Q: The target is an SRPBCC domain-containing protein from unclassified Thermanaerothrix.

Target sequence: MFATIEMSIEMPVYPERVYRAWLDGFELAQITHQPAHIIPQVGGELRLLGGRVVGEFRRLVPYNYLEMTWHVQGEALAPDSQVVIRIEPTCVGSLLRVWHHGVELKRVQDMLQWWENNYLRPLQTYFEDLVGDYIADMSDG

Starting minibinder sequence: MRRRKRKPLRIRLTIENDDGDQIEAEMVKSDDGNTIEMKEPGDPGDDEFVREAREFVRELRRRFSR

This is the structural model for those sequences.
């Protein structure tokens, strides 16, 4: 059995800022506290989790779409999977939507924890600290 | 350095077997709590795929609720 994981989360910044953070290996590493090496072009390689995840960008549309292959390195071969990211504008920011296709059922829990704890929540917190929520708090005072 | 209530993380899982049968589960994770809802096919009552998917979703719920 396999699964498609679809995740969505709001960001308080517009799509360009989210897109740039995904393609800037130094910023992404700062946000996630994990090594990230990214060549930000179609055919460019990405390396995440200290090289345990290796991928290649298949399609990039600034500032709202990323598509990449997703290969987990390890002792045993794992099936390749695909990640699609859409970044949709909202009135005050963006909606980040991630599809992770072809995930073996035994890996779904680890992939969900990884996406939430290492990328989506850290990224959301990083952007919230920069702009939206601090401004709202100041206006209350 | 105030912590604000975070916007929810919404998750949809589409679980599929080799026969093309599909089951969806939806999860919402927020500071106020987590919910998991599984949407079963209307036809299969005692399908082993449905039972396996239920057990997986139940185990997933236990691990994310800690």
């Amino acid at each position: 059995m396999f699964a498609t994981i679809e995740m969505s989360i709001e960001m308080p910044v517009y799509p360009e800022r989210v897109y740039r953070a995904w393609l800037d290996g130094f910023e992404l590493a700062q946000i996630t506290h994990q090594p990230a090496h990214i060549i930000p072009q179609v055919g460019g390689e990405l390396r995440l989790l200290g090289g345990r995840v290796v991928g290649e960008f298949r399609r990039l549309v600034p500032y709202n779409y990323l598509e990449m292959t997703w290969h987990v390195q390890g002792e045993a071969l794992a099936p390749d999977s695909q990640v699609v990211i859409r970044i949709e504008p909202t009135c005050v920011g963006s909606l980040l939507r991630v599809w992770h296709h072809g995930v073996e059922l035994k890996r779904v829990q680890d992939m969900l924890q990884w996406w939430e704890n290492n990328y989506l929540r850290p990224l959301q917190t990083y952007f919230e600290d920069l702009v939206g929520d601090y401004i709202a708090d100041m206006s209350d005072g | 350095m105030r912590r604000r209530k975070r916007k929810p993380l919404r998750i949809r899982l589409t679980i599929e077997n080799d026969d093309g049968d599909q089951i969806e589960a939806e999860m919402v994770k927020s500071d106020d709590g987590n919910t998991i809802e599984m949407k079963e096919p209307g036809d299969p009552g005692d399908d082993e795929f449905v039972r396996e998917a239920r057990e997986f979703v139940r185990e997933l719920r236990r691990r994310f609720s800690r």

All structures here, and all verdicts on whether binding rises, falls or holds, are computed rather than measured.

The first trial puts lysine in place of the binder's Leu60, a helix residue resting against target Gln109. Would you call the result a stronger or weaker binder?

A: Weaker, by prediction, so the starting design remains the current lead. The lysine hydrogen-bonds to target Gln109 and lies against both it and Leu112. Those added contacts may not repay the cost of placing a charge beside a hydrophobic side chain.

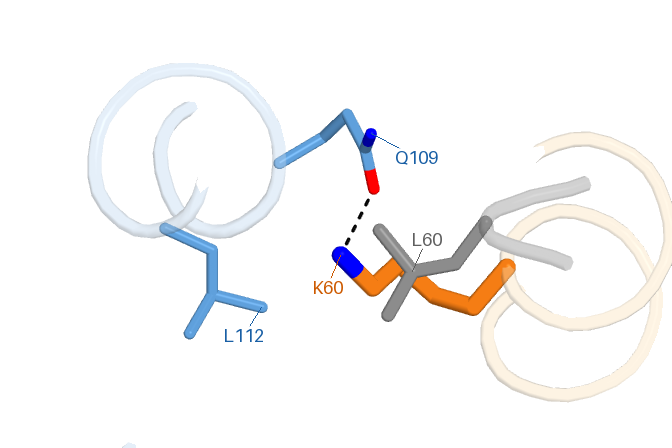
Lysine in place of Leu60, with the old side chain gray, the new one orange, and target Gln109 and Leu112 blue. These views use one predicted model apiece and draw its polar contacts as dashes; the text counts only contacts that most of the models share.

Q: The binder's loop residue Lys7 touches target Glu10 and makes a backbone hydrogen bond to target Arg121. Is the variant with tyrosine in its place a stronger binder?

A: No, it is predicted to bind about as well, and Lys7 stays. Tyrosine keeps both contacts and adds target Val92 and Gln124. Binder Arg6 meanwhile trades its packing against target Arg121 for polar bonds to Gln124, Thr125 and Glu128. This loop seems to have several comparable arrangements.

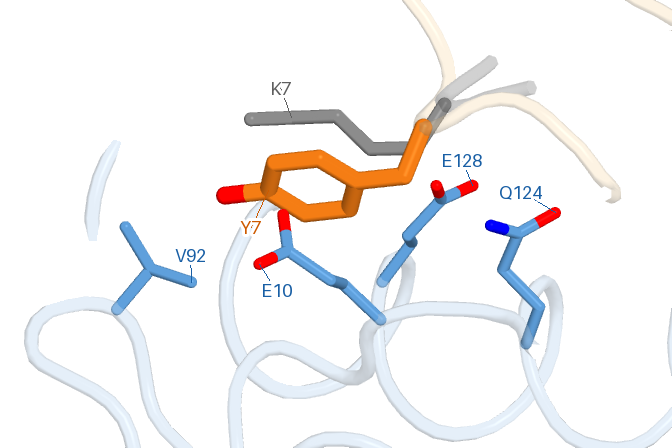
Tyrosine in place of Lys7, with target Glu10, Val92, Gln124 and Glu128.

Q: Arg12, in the binder's first strand, holds target Glu6 through backbone pairing and a salt bridge. Would histidine in its place disrupt binding?

A: No, predicted binding looks undisturbed, though the substitution is not kept. The salt bridge disappears while the backbone hydrogen bond survives, suggesting that the charge pair is dispensable.

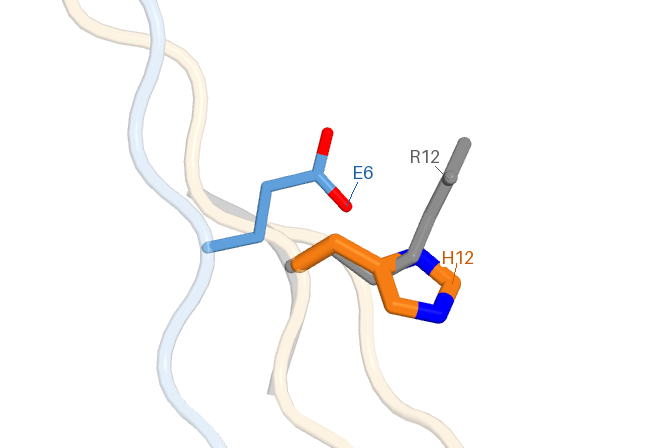
Histidine in place of Arg12, with target Glu6.

Q: On the same strand, Leu13 nestles against target Ile5, Val108 and Leu112. What is the predicted binding consequence of valine in its place?

A: None. The current lead keeps Leu13. Valine reaches only target Val108, but a smaller hydrophobic residue well suited to strands is apparently enough.

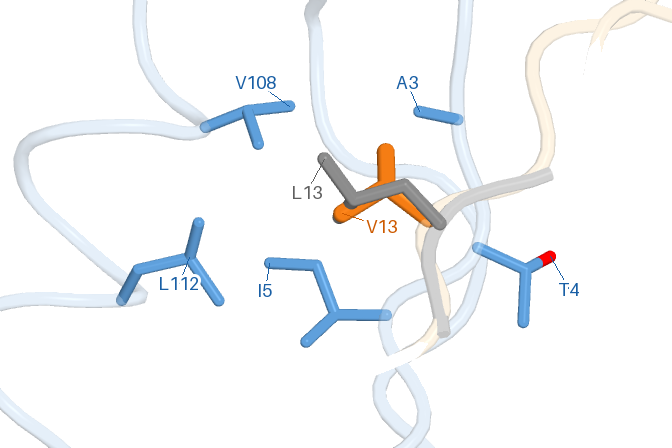
Valine in place of Leu13, with target Ile5, Val108 and Leu112 among the residues shown.

Q: Back at the binder's contact with target Gln109, does histidine in place of Leu60 do anything to binding at all?

A: Yes, it is predicted to weaken it, so leucine stays. Histidine still meets target Gln109, so the contacts alone don't explain the loss. Its flat, polar ring may fit less well than leucine's branched hydrocarbon.

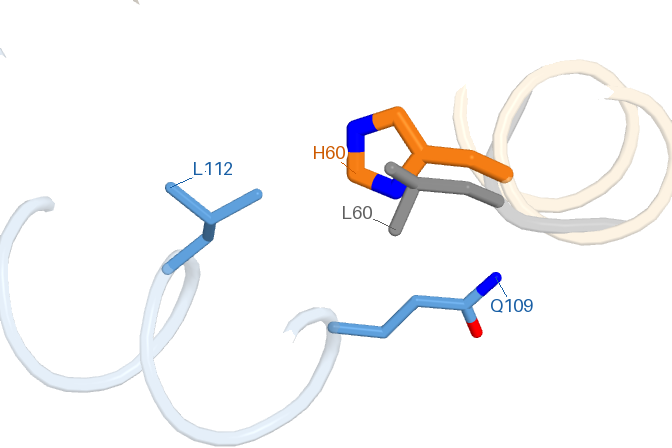
Histidine in place of Leu60, with target Gln109 and Leu112.

Q: The next trial combines histidine in place of Arg4, tryptophan in place of Thr14 and phenylalanine in place of Ile15. The binder's loop residue Arg4 grazes target Asp133. In its first strand, Thr14 pairs backbones with target Thr4, and Ile15 touches target Leu105. Stronger or weaker?

A: Far weaker in the prediction, and none is kept. Binder His4 has no stable contact, Trp14 keeps the pairing and leans on target Thr4 and Glu6, and Phe15 adds target Met1 and Ala3. Binder Arg12 loses its salt bridge, and Arg6 shifts from target Arg121 to Gln124 and Thr125. Two bulky rings may crowd the paired strands, but no single substitution can be blamed.

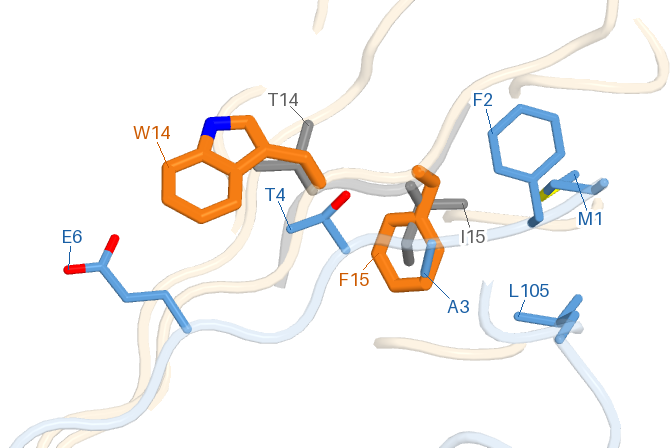
Tryptophan in place of Thr14 and phenylalanine in place of Ile15, with target Met1, Phe2, Ala3, Thr4, Glu6 and Leu105.

Q: Asp47, in the binder's helix, has no lasting contact with the target. Is the variant with proline in its place a stronger binder?

A: Yes, it is predicted to be stronger, and it becomes the current lead. Proline makes no lasting contact either, so the effect is presumably indirect. This position lies near the start of the helix, where proline's rigid ring can help set the fold.

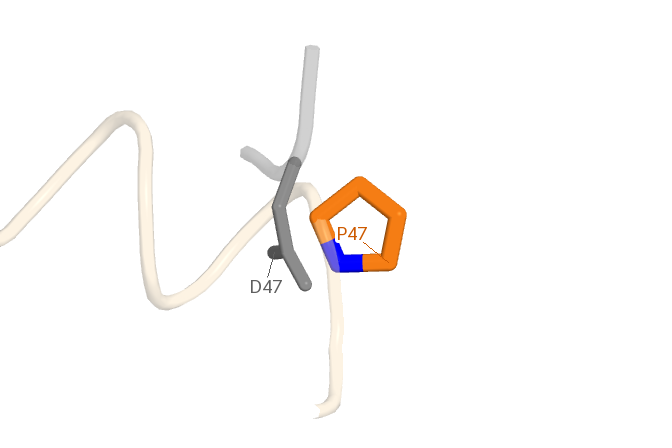
Proline in place of Asp47, with no target residue close enough to show.

Q: With Pro47 carried forward, would isoleucine in place of Val57 disrupt binding? That valine is also in the binder's helix, without a stable target contact.

A: No, modelled binding looks undisturbed, and Val57 stays. Isoleucine finds no target partner, although binder Arg12 now also rests against target Glu6. The helix seems simply to tolerate the extra carbon.

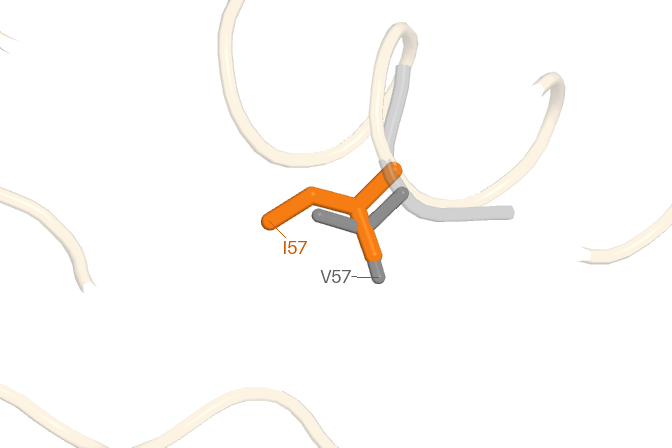
Isoleucine in place of Val57, with no target residue close enough to show.

Q: Now take glutamate in place of Asp32, asparagine in place of Arg63 and tyrosine in place of Phe64. The binder's helix residue Arg63 lies against target Gln109, while the other two sit in loops without settled target contacts. What is the predicted effect?

A: None. The current lead stands. Binder Asn63 hydrogen-bonds to target Gln109, Tyr64 brushes target Gln113, and Glu32 remains unengaged. One contact with the glutamine may just substitute for another, and the loop changes are conservative.

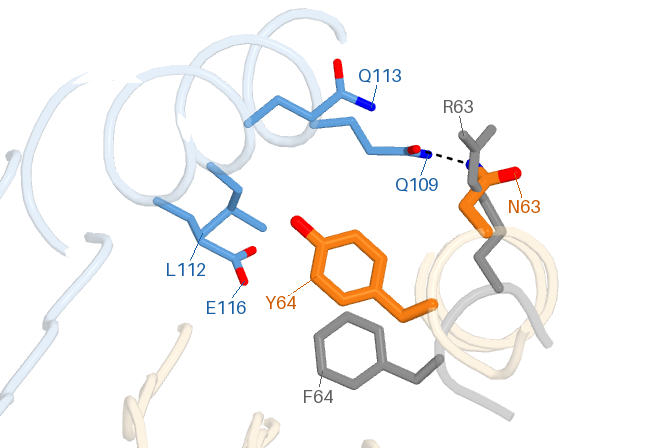
Asparagine in place of Arg63 and tyrosine in place of Phe64, with target Gln109, Leu112, Gln113 and Glu116.

Q: Pro44 sits in a binder loop with no consistent target contact. Does valine in its place do anything to binding?

A: Not really, it is computed to be neutral, and Pro44 stays. Valine doesn't engage the target either, and this loop apparently can do without proline's rigidity.

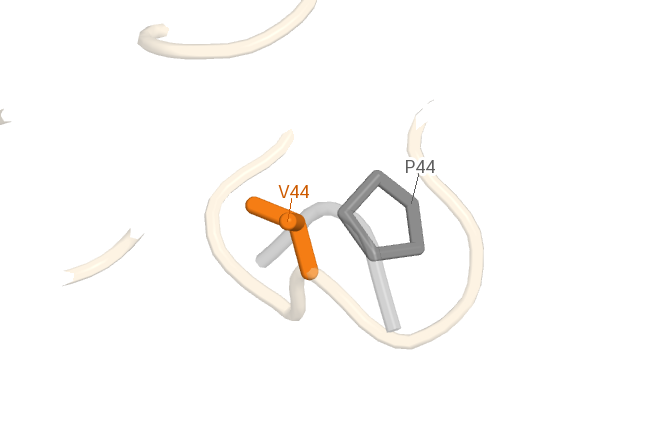
Valine in place of Pro44, with no target residue close enough to show.

Q: Suppose histidine goes in place of Leu60, the neighbour of target Gln109, now that the binder carries Pro47. Would you call that stronger or weaker?

A: Weaker again, as modelled, so it is dropped. This time histidine lies against target Leu112 instead. Binder Lys7 gains a salt bridge to target Glu10, while binder Leu9 loses touch with target Ile9. A decline in both backgrounds supports the idea that a polar ring suits this spot poorly.

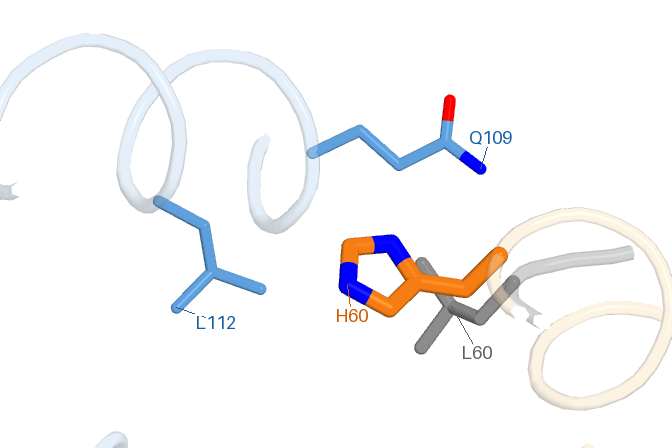
Histidine in place of Leu60, with target Gln109 and Leu112.

Q: Consider glutamate in place of Arg10, valine in place of Leu60 and leucine in place of Arg63. The binder's strand residue Arg10 pairs backbones with target Ser8, and both helix residues touch target Gln109. Is this variant stronger?

A: No, it is predicted to be weaker and is set aside. Binder Glu10 and Leu63 preserve the old contacts, but Val60 only skims target Gln109 and Leu112, and binder Phe64 settles against that leucine. Valine may be too short, although the charge reversal or the other substitution could contribute.

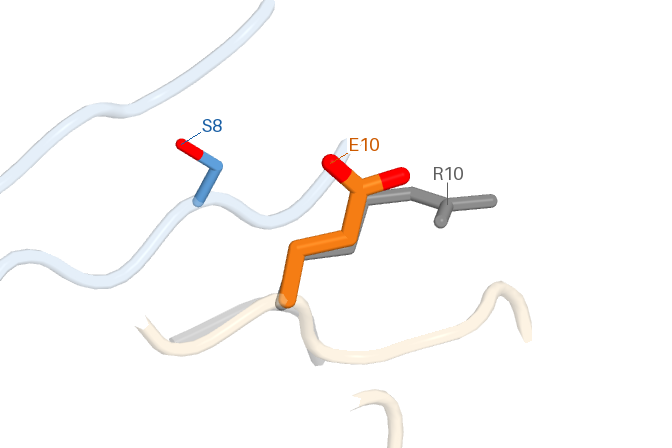
Glutamate in place of Arg10, with target Ser8.

Q: Next come glutamine in place of Arg4, histidine in place of Ile11 and leucine in place of Ile15. In the current lead, Arg4 grazes target Glu128, the strand residue Ile11 sits against target Met7 and Leu112, and Ile15 meets target Leu105. Would these disrupt binding?

A: Yes, predicted binding is severely disrupted, and none is kept. Binder Gln4 has no stable contact, His11 keeps the same neighbours, and Leu15 moves to target Met1 and Ala3. Binder Lys29 loses its backbone hydrogen bond to target Arg121, though Lys7 gains a salt bridge to target Glu10. A polar ring between hydrophobic residues is a plausible cause, but it can't be separated from the shift at position 15.

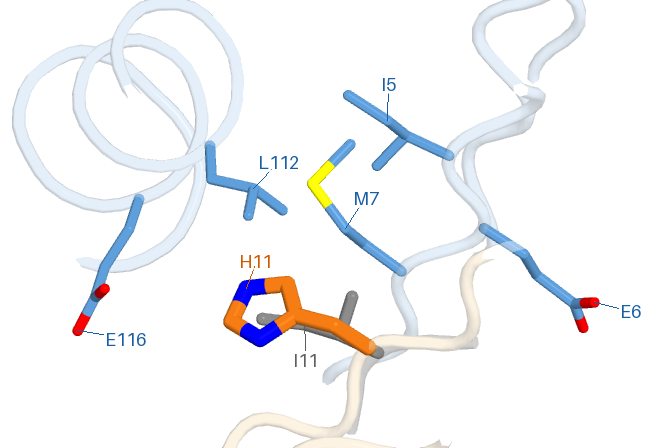
Histidine in place of Ile11, with target Ile5, Glu6, Met7, Leu112 and Glu116.

Q: What about glutamine alone in place of the binder's Arg63, which rests on target Gln109? Give the predicted consequence.

A: None. Arg63 stays in the current lead. The new side chain hydrogen-bonds to target Gln109, which suggests that this position needs no positive charge.

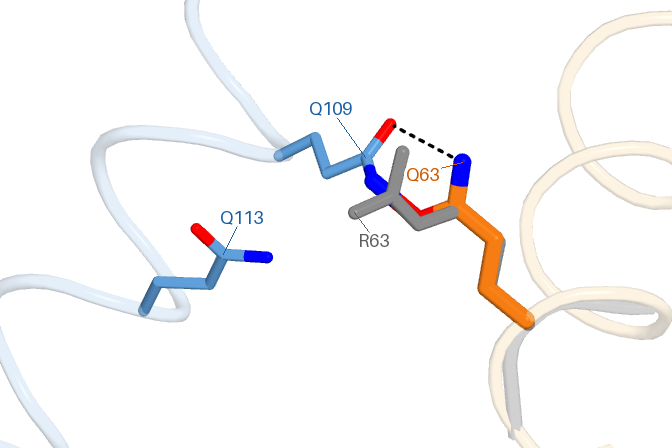
Glutamine in place of Arg63, with target Gln109 and Gln113.

Q: That same substitution now joins leucine in place of Arg4 and tyrosine in place of Lys29. Binder Arg4 brushes target Glu128. Lys29, in the binder's second strand, lies against target Glu116, forms a salt bridge with it, and has a backbone hydrogen bond to target Arg121. Does the combination do anything?

A: Yes, it weakens predicted binding and is not kept. Binder Tyr29 retains the packing and hydrogen bond but loses the salt bridge. Leu4 still brushes target Glu128, and Gln63 again bonds to target Gln109. Since that glutamine is neutral alone, the missing charge pair is the likeliest explanation, though it isn't isolated.

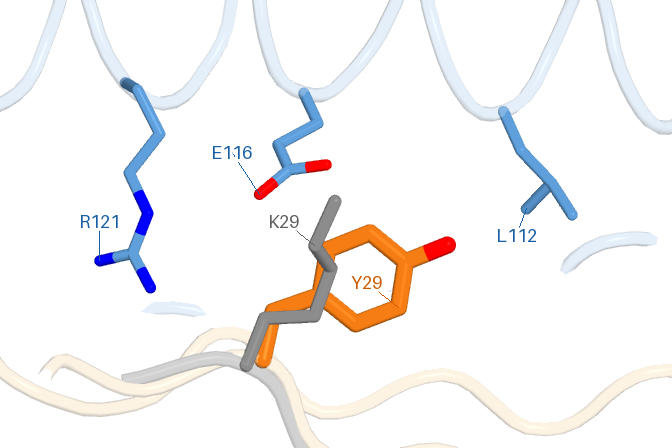
Tyrosine in place of Lys29, with target Leu112, Glu116 and Arg121.

Q: In the current lead, Leu13 touches target Ile5 and Val108. With arginine in its place, would you call the binder stronger or weaker?

A: Far weaker, by prediction, so Leu13 stays. The binder can't be placed reliably on the target, leaving no new contacts to describe. Probably this hydrophobic patch, which accepts valine, cannot accommodate a long, charged side chain.

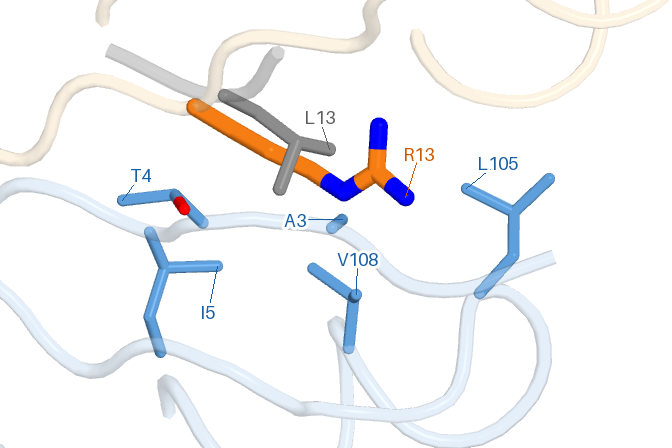
Arginine in place of Leu13, with target Ala3, Thr4, Ile5, Leu105 and Val108.

Q: Take asparagine in place of Glu26, leucine in place of Phe56 and asparagine in place of Arg63. Glu26, in the binder's second strand, has no stable target contact. In its helix, Phe56 lies against target Leu105 and Val108, and Arg63 against target Gln109. Is this variant stronger?

A: Yes, it is predicted to be stronger, and all three enter the current lead. Binder Asn26 remains unengaged, Leu56 touches only target Val108, and Asn63 rests on target Gln109. These contacts don't explain the gain. A smaller side chain might let the helix settle better, but no substitution can be credited alone.

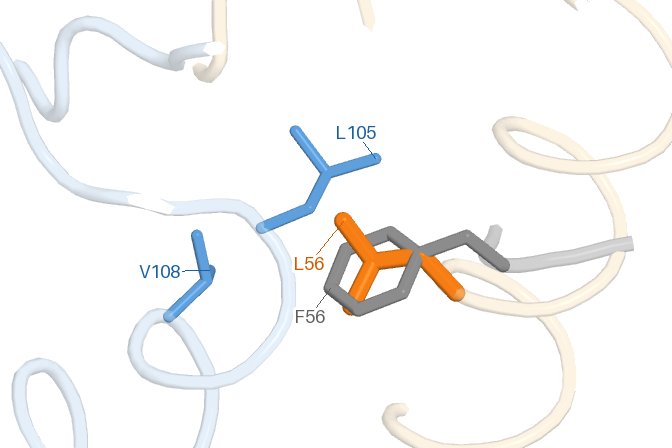
Leucine in place of Phe56, with target Leu105 and Val108.

Q: Which design is best overall?

A: The one carrying Asn26, Pro47, Leu56 and Asn63. It is predicted to bind far better than the start, and its interface is modelled with confidence.

Final sequence: MRRRKRKPLRIRLTIENDDGDQIEANMVKSDDGNTIEMKEPGDPGDPEFVREARELVRELRRNFSR

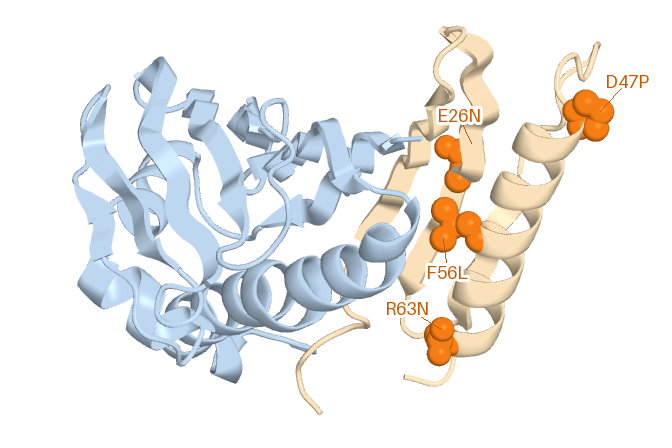
The whole final complex, with the target pale blue, the binder pale orange, and side chains that differ from the start as orange spheres.

Q: So what does this target want from a binder?

A: The predictions favor a strand that pairs with the target's own, joining the backbones of binder Arg10, Arg12, Thr14 and Glu16 to target Ser8, Glu6, Thr4 and Phe2. Between those positions they favor aliphatic side chains, with binder Ile11, Leu13 and Ile15 covering target Ile5, Met7, Leu105, Val108 and Leu112. They also favor binder Leu60 beside target Gln109 and Leu112, probably a positive charge at binder position 29 facing target Glu116, and proline at 47, away from the interface. Binder positions 7, 12 and 63 are more forgiving, and leucine serves at 56 in the best design.

The changes to avoid in the binder are arginine at 13 and lysine or histidine at 60. On the less certain evidence of combined substitutions, the predictions also argue against a polar residue at 11 and bulky rings at 14 and 15, even when those rings add contacts.